Target, peptidyl-prolyl cis-trans isomerase: MGKNNAKASGGDKKAKGNQKGGDAKGTDKGKMKGGQSINVRHILCEKFSKKEEALEKIRNGSKFDDVAREYSEDKARAGGSLGWKNKGDLDPSFEEVAYGLEESSTGKPVIGEAKTGFGYHIIMVEGRK

Starting minibinder: DPELIAVFAEYDERNREYGFKTAFLINYGAIMRRMGVTDKERFDAAFRRYKREREARLAAAAQ

The two are predicted to dock like this:
């Protein structure tokens, strides 16, 4: 209630390029700015123990995409690839982990883990833009 | 939340190549923004209901 006394028109320093139409949240859909997208892969397992097996294989030097083909329970894309996804599109727990990861390759993955309402995830990012 | 359920059905259909769970993983934020929902619990409750109804529909079709 009392925290926003200062109705300064500041606070647009990082969104200034995005907001030509004022409060344009709903109207930015046709054009993405800031280039906040990731090319992401995951391995999804409903059971914790299965996720742990997949994780162990990656730690032992197996390629991420090979482990995803064997272990991921949602295998619509080869090697767990989700393709390019924009910031804000993914489950928040998953996305928070993914955007914290360095870019890597399936042969030398830098991975993170998340738990969502869909199960347990092992996550890697191959690209950012 | 029948409006959110209807949107779930649309995204499920559009994203069949990803599989059921992944379709909602990758469209979570888009659905929330489209519906003006900022409450994760509202999404999660609607997803549980949609999932339950979807499973029942598939079980009935398998008979």
């Amino acid at each position: 209630m009392g925290k926003n006394n200062a109705k300064a028109s500041g606070g647009d320093k990082k969104a200034k390029g995005n907001q030509k139409g004022g409060d344009a949240k709903g109207t930015d859909k046709g054009k993405m700015k800031g280039g906040q997208s990731i090319n992401v892969r995951h391995i999804l397992c409903e059971k914790f123990s299965k996720k742990e097996e997949a994780l162990e294989k990656i730690r032992n030097g197996s390629k991420f995409d090979d482990v995803a083909r064997e272990y991921s329970e949602d295998k619509a894309r080869a090697g767990g690839s989700l393709g390019w996804k924009n910031k804000g599109d993914l489950d928040p727990s998953f996305e928070e982990v993914a955007y914290g990861l360095e870019e890597s390759s399936t042969g030398k993955p830098v991975i993170g883990e998340a738990k969502t309402g869909f199960g347990y995830h092992i996550i890697m990012v191959e690209g950012r833009k | 939340d029948p409006e959110l359920i209807a949107v779930f059905a649309e995204y499920d259909e559009r994203n069949r190549e990803y599989g059921f769970k992944t379709a909602f993983l990758i469209n979570y934020g888009a659905i929330m923004r489209r519906m003006g929902v900022t409450d994760k619990e509202r999404f999660d409750a609607a997803f549980r209901r949609y999932k339950r109804e979807r499973e029942a529909r598939l079980a009935a079709a398998a008979q």

All structures and binding effects below were computed, so however plausible, they remain predictions rather than measurements.

## Design 1: K21R

Binder K21, in helix 2, packed against target L44 and F118, formed a salt bridge with E46 and made a backbone hydrogen bond to D74. K21R left predicted affinity about the same, and the starting design remained the parent sequence. Arginine kept those contacts and added salt bridges to target E73 and D74, with no evident net benefit.

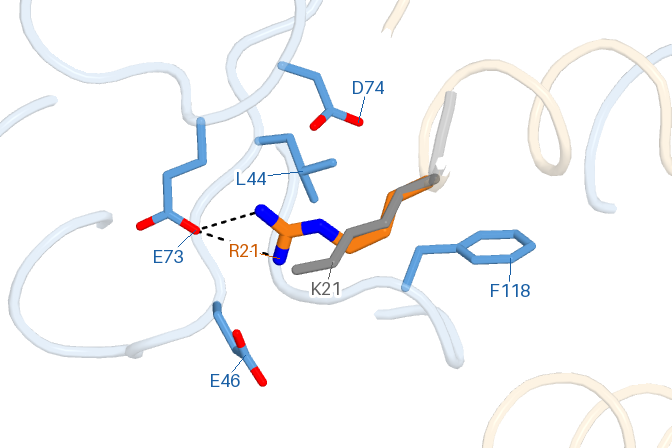
K21R near target L44, E46, E73, D74 and F118, with the old side chain gray, the new one orange and target residues blue. Each close-up shows one of several predicted models, with close polar atoms joined by dashes; the text counts only contacts that most of the models share.

## Design 2: E17D, L25N, N27H, K40Y

Binder L25 lay against target D91, F94, F118 and H121, with a main-chain hydrogen bond to D91. N27 grazed D89, while E17 and K40 had no steady contacts. Together the mutations were predicted to destabilize the complex severely. No reliable binding mode emerged, possibly because polar asparagine suited the largely aromatic pocket around L25 poorly.

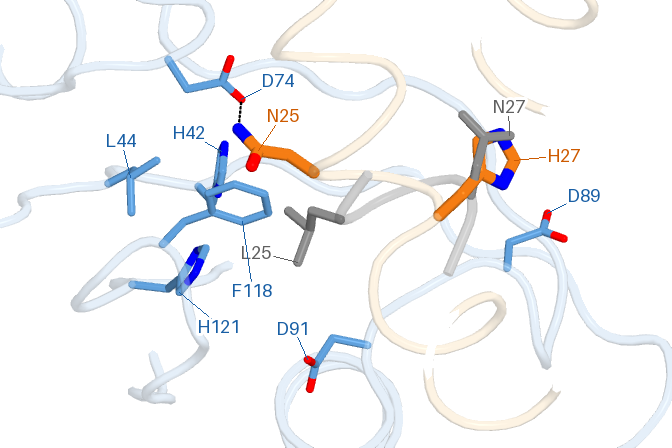
L25N and N27H near target D89, D91, F118 and H121.

## Design 3: E17R, G19A, F20E, F47L

Binder G19 and F20 brushed target D74, E17 made no lasting contact, and F47 in helix 3 rested on F118. This variant was a much poorer predicted binder and could not be placed with confidence. A new carboxylate near D74 or weaker packing on F118 might have contributed.

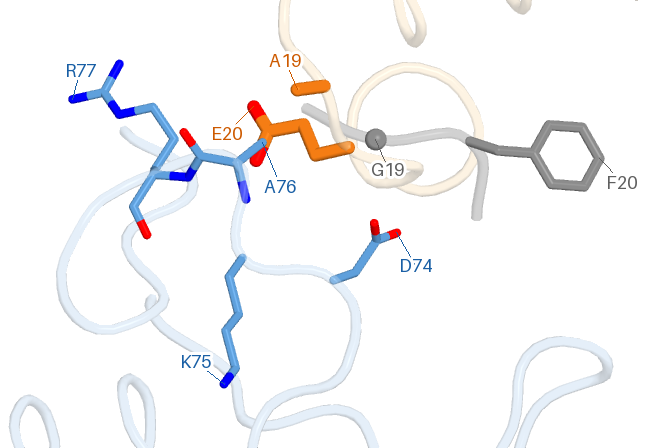
F20E and G19A, overlaid on the parent's pose, near target D74, K75 and R77.

## Design 4: F24W, L25V, N27H, A30S

Binder F24 packed on target F118, next to L25 in its pocket. N27 and A30 only skimmed the loop around D89. The set was computed to be unfavorable, and its pose was uncertain. Valine is shorter than leucine and less suited to a helix, though its effect was not isolated.

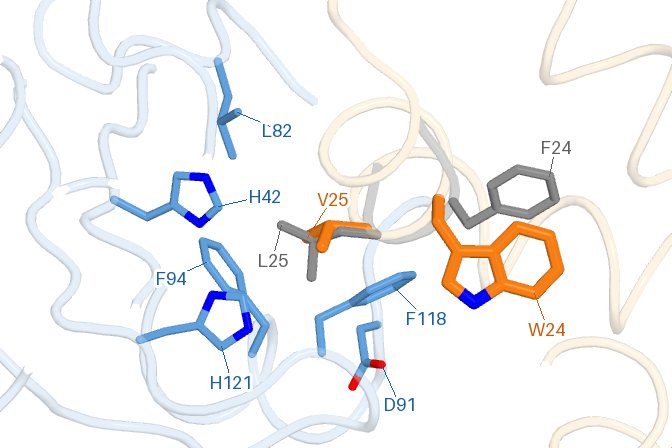
L25V and F24W near target D91, F94, F118 and H121.

## Design 5: I26M

Binder I26 packed against target L82, K85 and L90. Methionine here was expected to enhance affinity, and this design became the parent sequence. M26 retained only K85, while binder Y18 gained a main-chain hydrogen bond with K75 and T22 lost its backbone bond to D74. The benefit may have come from a small shift in how the binder sat.

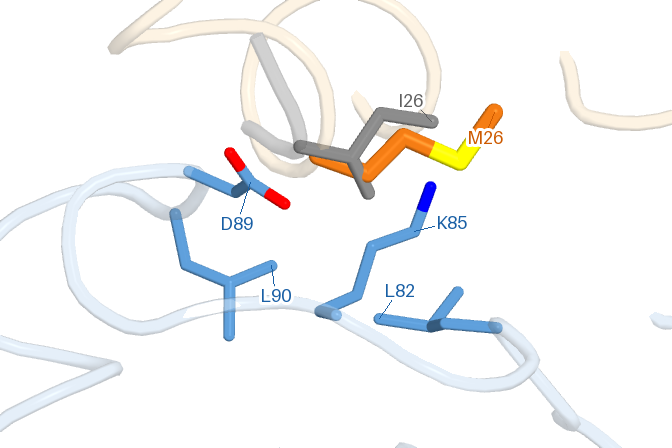
I26M near target L82, K85 and L90.

## Design 6: F24W, L25Y, Y28W, F47T

Binder F24, L25 and F47 all met target F118, and F47 also touched G117. Y28 lay along L90, D91 and P92, its main chain bonded to D89. A large loss of affinity was predicted, with no convincing pose. Three bulkier side chains may have crowded helix 2 off the surface, while threonine removed a ring from F118.

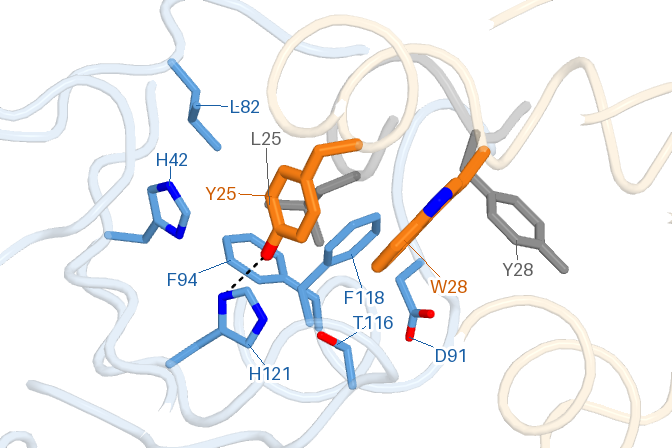
L25Y and Y28W near target D91, F94, F118 and H121.

## Design 7: K21R

In the M26 parent, binder K21 still packed on target L44 and F118 and paired with E46. This time K21R was predicted to stabilize the complex, and it was carried forward. Arginine preserved those contacts and engaged E73 through a salt bridge and a hydrogen bond to its backbone. Its broad guanidinium group suits an acidic patch, but given design 1, the advantage apparently depended on the surrounding sequence.

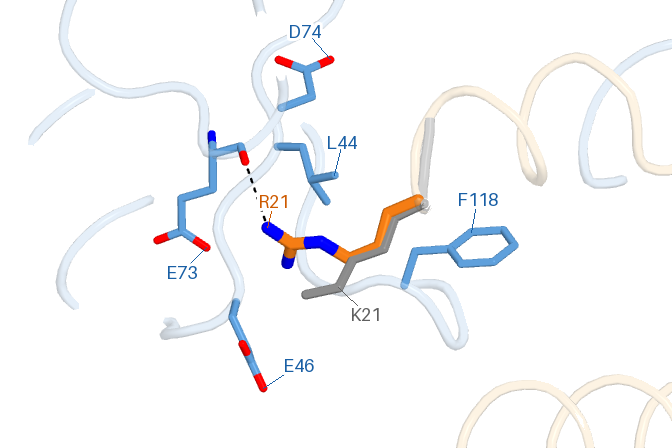
K21R near target L44, E46, E73 and F118.

## Design 8: R21L, T22N, F24L, Y28I

Binder R21 held target E46 and E73, and T22 hydrogen-bonded to H42 and D74. F24 covered F118, and Y28 lined L90 to P92. The combination was computed to be highly unfavorable, leaving the binding mode unresolved. Leucine cannot form salt bridges, one plausible cause among several.

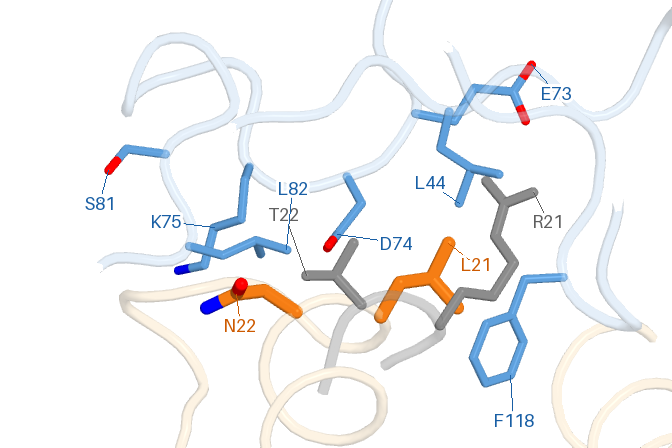
R21L and T22N near target L44, E73, D74 and F118.

## Design 9: D44F

Binder D44, in helix 3, made only glancing contact with target G117. D44F was expected to reduce affinity sharply. The ring packed on G117 and F118, and binder T22 regained its backbone bond to D74, so the contacts did not explain the loss.

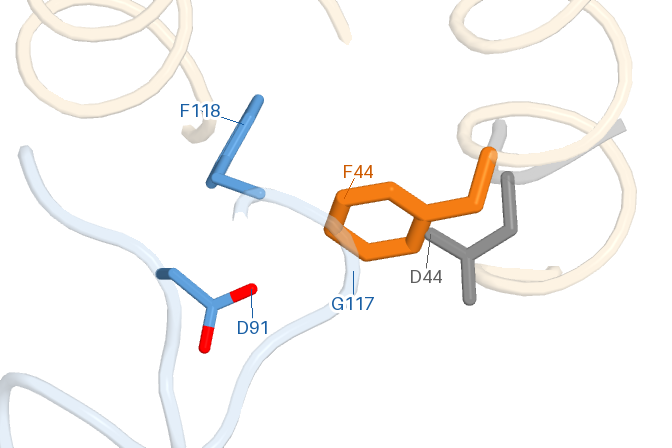
D44F near target D91, G117 and F118.

## Design 10: E17D

Binder E17, in the loop before helix 2, lightly touched target K75 and R77. Shortening it to aspartate gave a poorer predicted binder. D17 had the same charge and the same faint contacts, leaving the cause unclear.

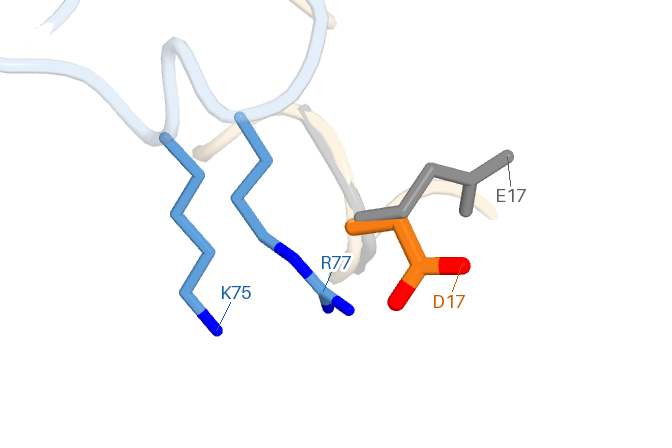
E17D near target K75 and R77.

## Design 11: Y18I, N27H, G29Y, R33Q

Binder Y18 packed on target L82 and shared a main-chain bond with K75. G29 made a similar bond with D89, while N27 and R33 barely reached that loop. These mutations were predicted to destabilize the complex greatly, and no dependable pose was found. Glycine allows close backbone approach, which tyrosine may have blocked.

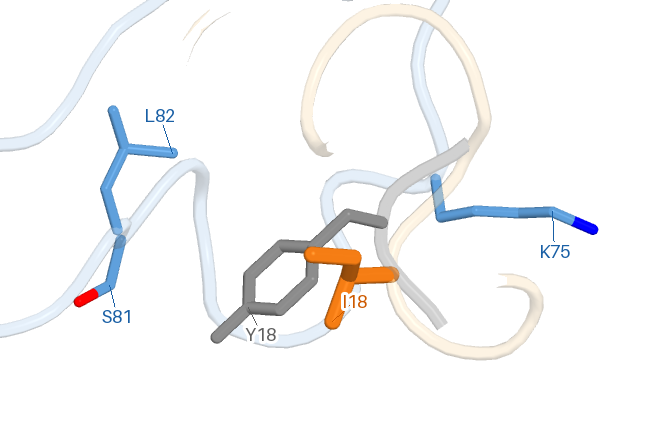
Y18I, overlaid on the parent's pose, near target K75, S81 and L82.

## Design 12: K40I

Binder K40, in helix 3, grazed target D91 and G117. Isoleucine was computed to be unfavorable. It made no steady contact, and removing a positive charge near D91 may have cost some electrostatic attraction.

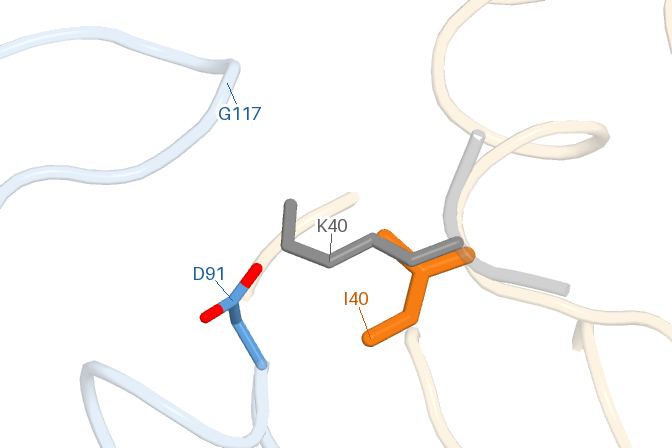
K40I near target D91 and G117.

## Design 13: R16A, F24L, M26I, D44F

Binder R16 brushed target K75, F24 packed on F118, M26 touched K85, and D44 skimmed G117. The result was a better predicted binder and became the parent sequence, with all four mutations retained.

A16 made a backbone hydrogen bond to K75, and the restored I26 reached both L82 and K85. L24 stayed on F118 and F44 packed on G117 and F118, while binder R21 let go of F118. Since D44F alone had been strongly unfavorable, the smaller L24 may have made room for its ring. Removing a positive charge near K75 could also have helped, but no single mutation can be credited.

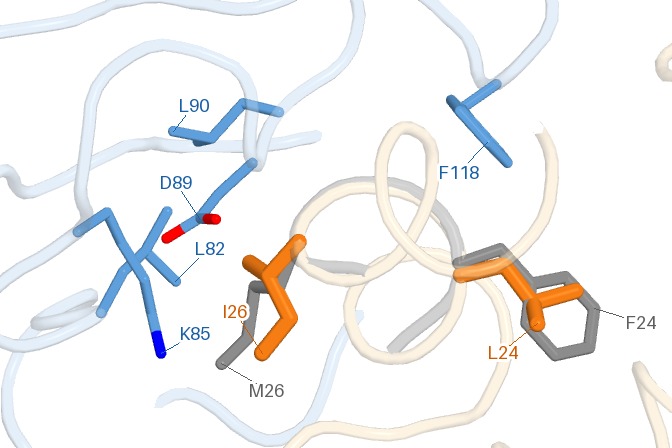
M26I and F24L near target L82, K85 and F118.

## Design 14: L25Q

Binder L25 still sat among target D91, F94, F118 and H121. Glutamine was expected to reduce affinity drastically. Q25 hydrogen-bonded to H42 and kept F118, but lost the other contacts, including the main-chain bond to D91. Binder Y18 also released K75 and L82, and new contacts from T22, Y28 and R33 did not compensate. This single mutation suggested that the pocket needs a nonpolar occupant.

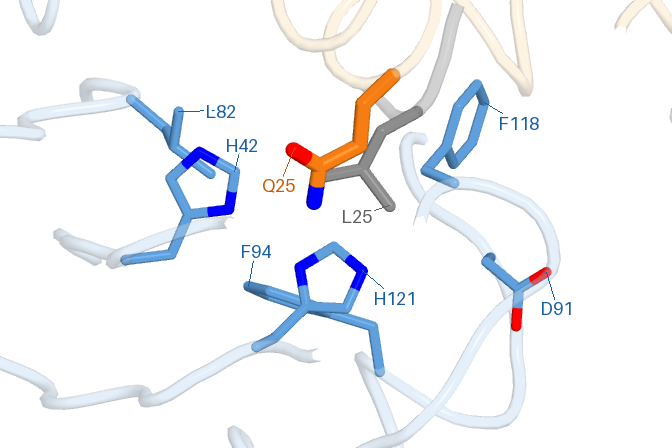
L25Q near target H42, D91, F94, F118 and H121.

## Design 15: E17D, F20P, F44Y, A45S

Binder F44 packed on target G117 and F118, E17 grazed K75, and F20 and A45 had no steady partners. The variant was a far poorer predicted binder. Y44 kept the packing and added a hydrogen bond to D91, but binder Y18 and R21 lost their bonds to the backbones of K75 and E73. Proline may have altered the start of helix 2, and E17D had already been unfavorable alone.

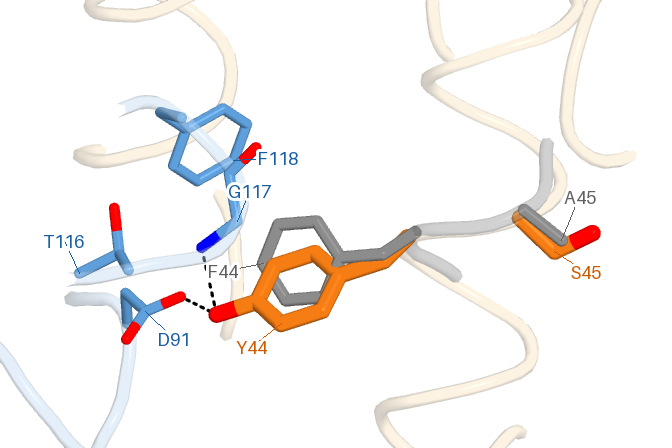
F44Y and A45S near target D91, G117 and F118.

## Design 16: L25A, Y28W, K40T, F47M

Binder L25 filled its pocket, Y28 lay along target L90 to P92, F47 rested on F118, and K40 made no lasting contact. The complex was predicted to be strongly destabilized, with no trustworthy pose. Alanine would probably leave the pocket underfilled, though the other mutations may have shared the cost.

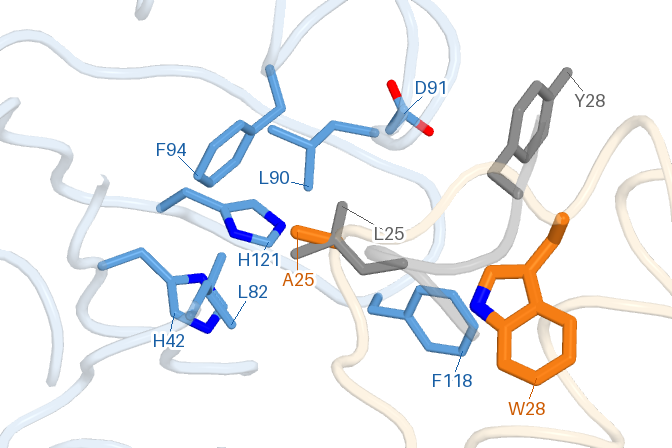
L25A and Y28W near target L90, D91, F94, F118 and H121.

## Design 17: R21K, I26Q, N27Y, F44N

Binder R21 packed on target L44 and bonded to the E73 backbone. I26 contacted L82 and K85, N27 brushed D89, and F44 covered G117 and F118. This set was computed to be very unfavorable. K21 formed salt bridges with E46 and E73, and Q26 hydrogen-bonded to K85. However, N44 barely reached G117 and binder Y18 lost L82, so the polar gains probably failed to offset lost packing.

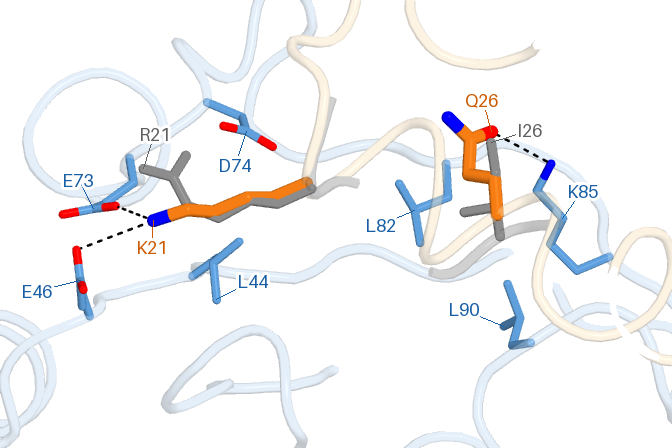
R21K and I26Q near target L44, E46, E73, L82 and K85.

## What the predictions favor

Design 13 was the best overall and a far better predicted binder than the start, from which it differed by R16A, K21R, F24L and D44F.

Final sequence: DPELIAVFAEYDERNAEYGFRTALLINYGAIMRRMGVTDKERFFAAFRRYKREREARLAAAAQ

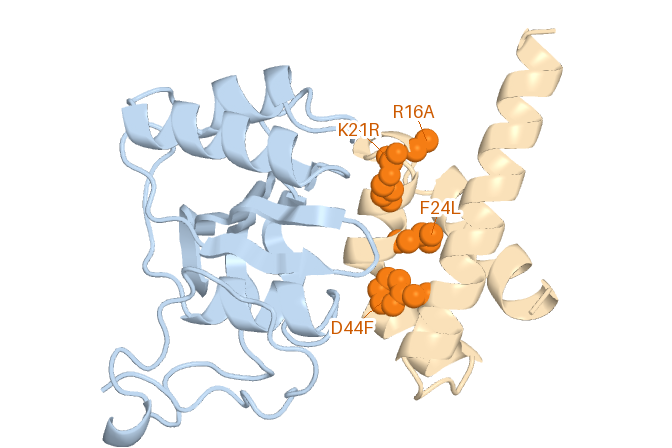
The whole final complex, with the target pale blue, the binder pale orange and side chains that differ from the start as orange spheres.

The predictions favored leucine at binder position 25, against target F94, F118 and H121. Every variant replacing it fared worse, although only glutamine was tested alone. Around it, L24, F43, F44 and F47 enclosed target F118 with nonpolar side chains, and position 26 accepted isoleucine or methionine beside K85.

The target's loops were held largely through the binder's backbone, with A16 and Y18 bonding to K75, L25 to D91, and Y28 and G29 to D89. The aromatic Y18 and Y28 also packed on L82 and L90 to P92, respectively, and position 29 probably needs to stay small. Polar side chains completed the final interface: binder R21 bonded to the E73 backbone, T22 to H42 and D74, and R33 to the G88 backbone, while K51 paired with E46.

The predictions argued against a polar residue at 25, aspartate at 17, isoleucine at 40, and phenylalanine at 44 without accompanying changes. Extra hydrogen bonds and salt bridges did not make up for lost nonpolar packing.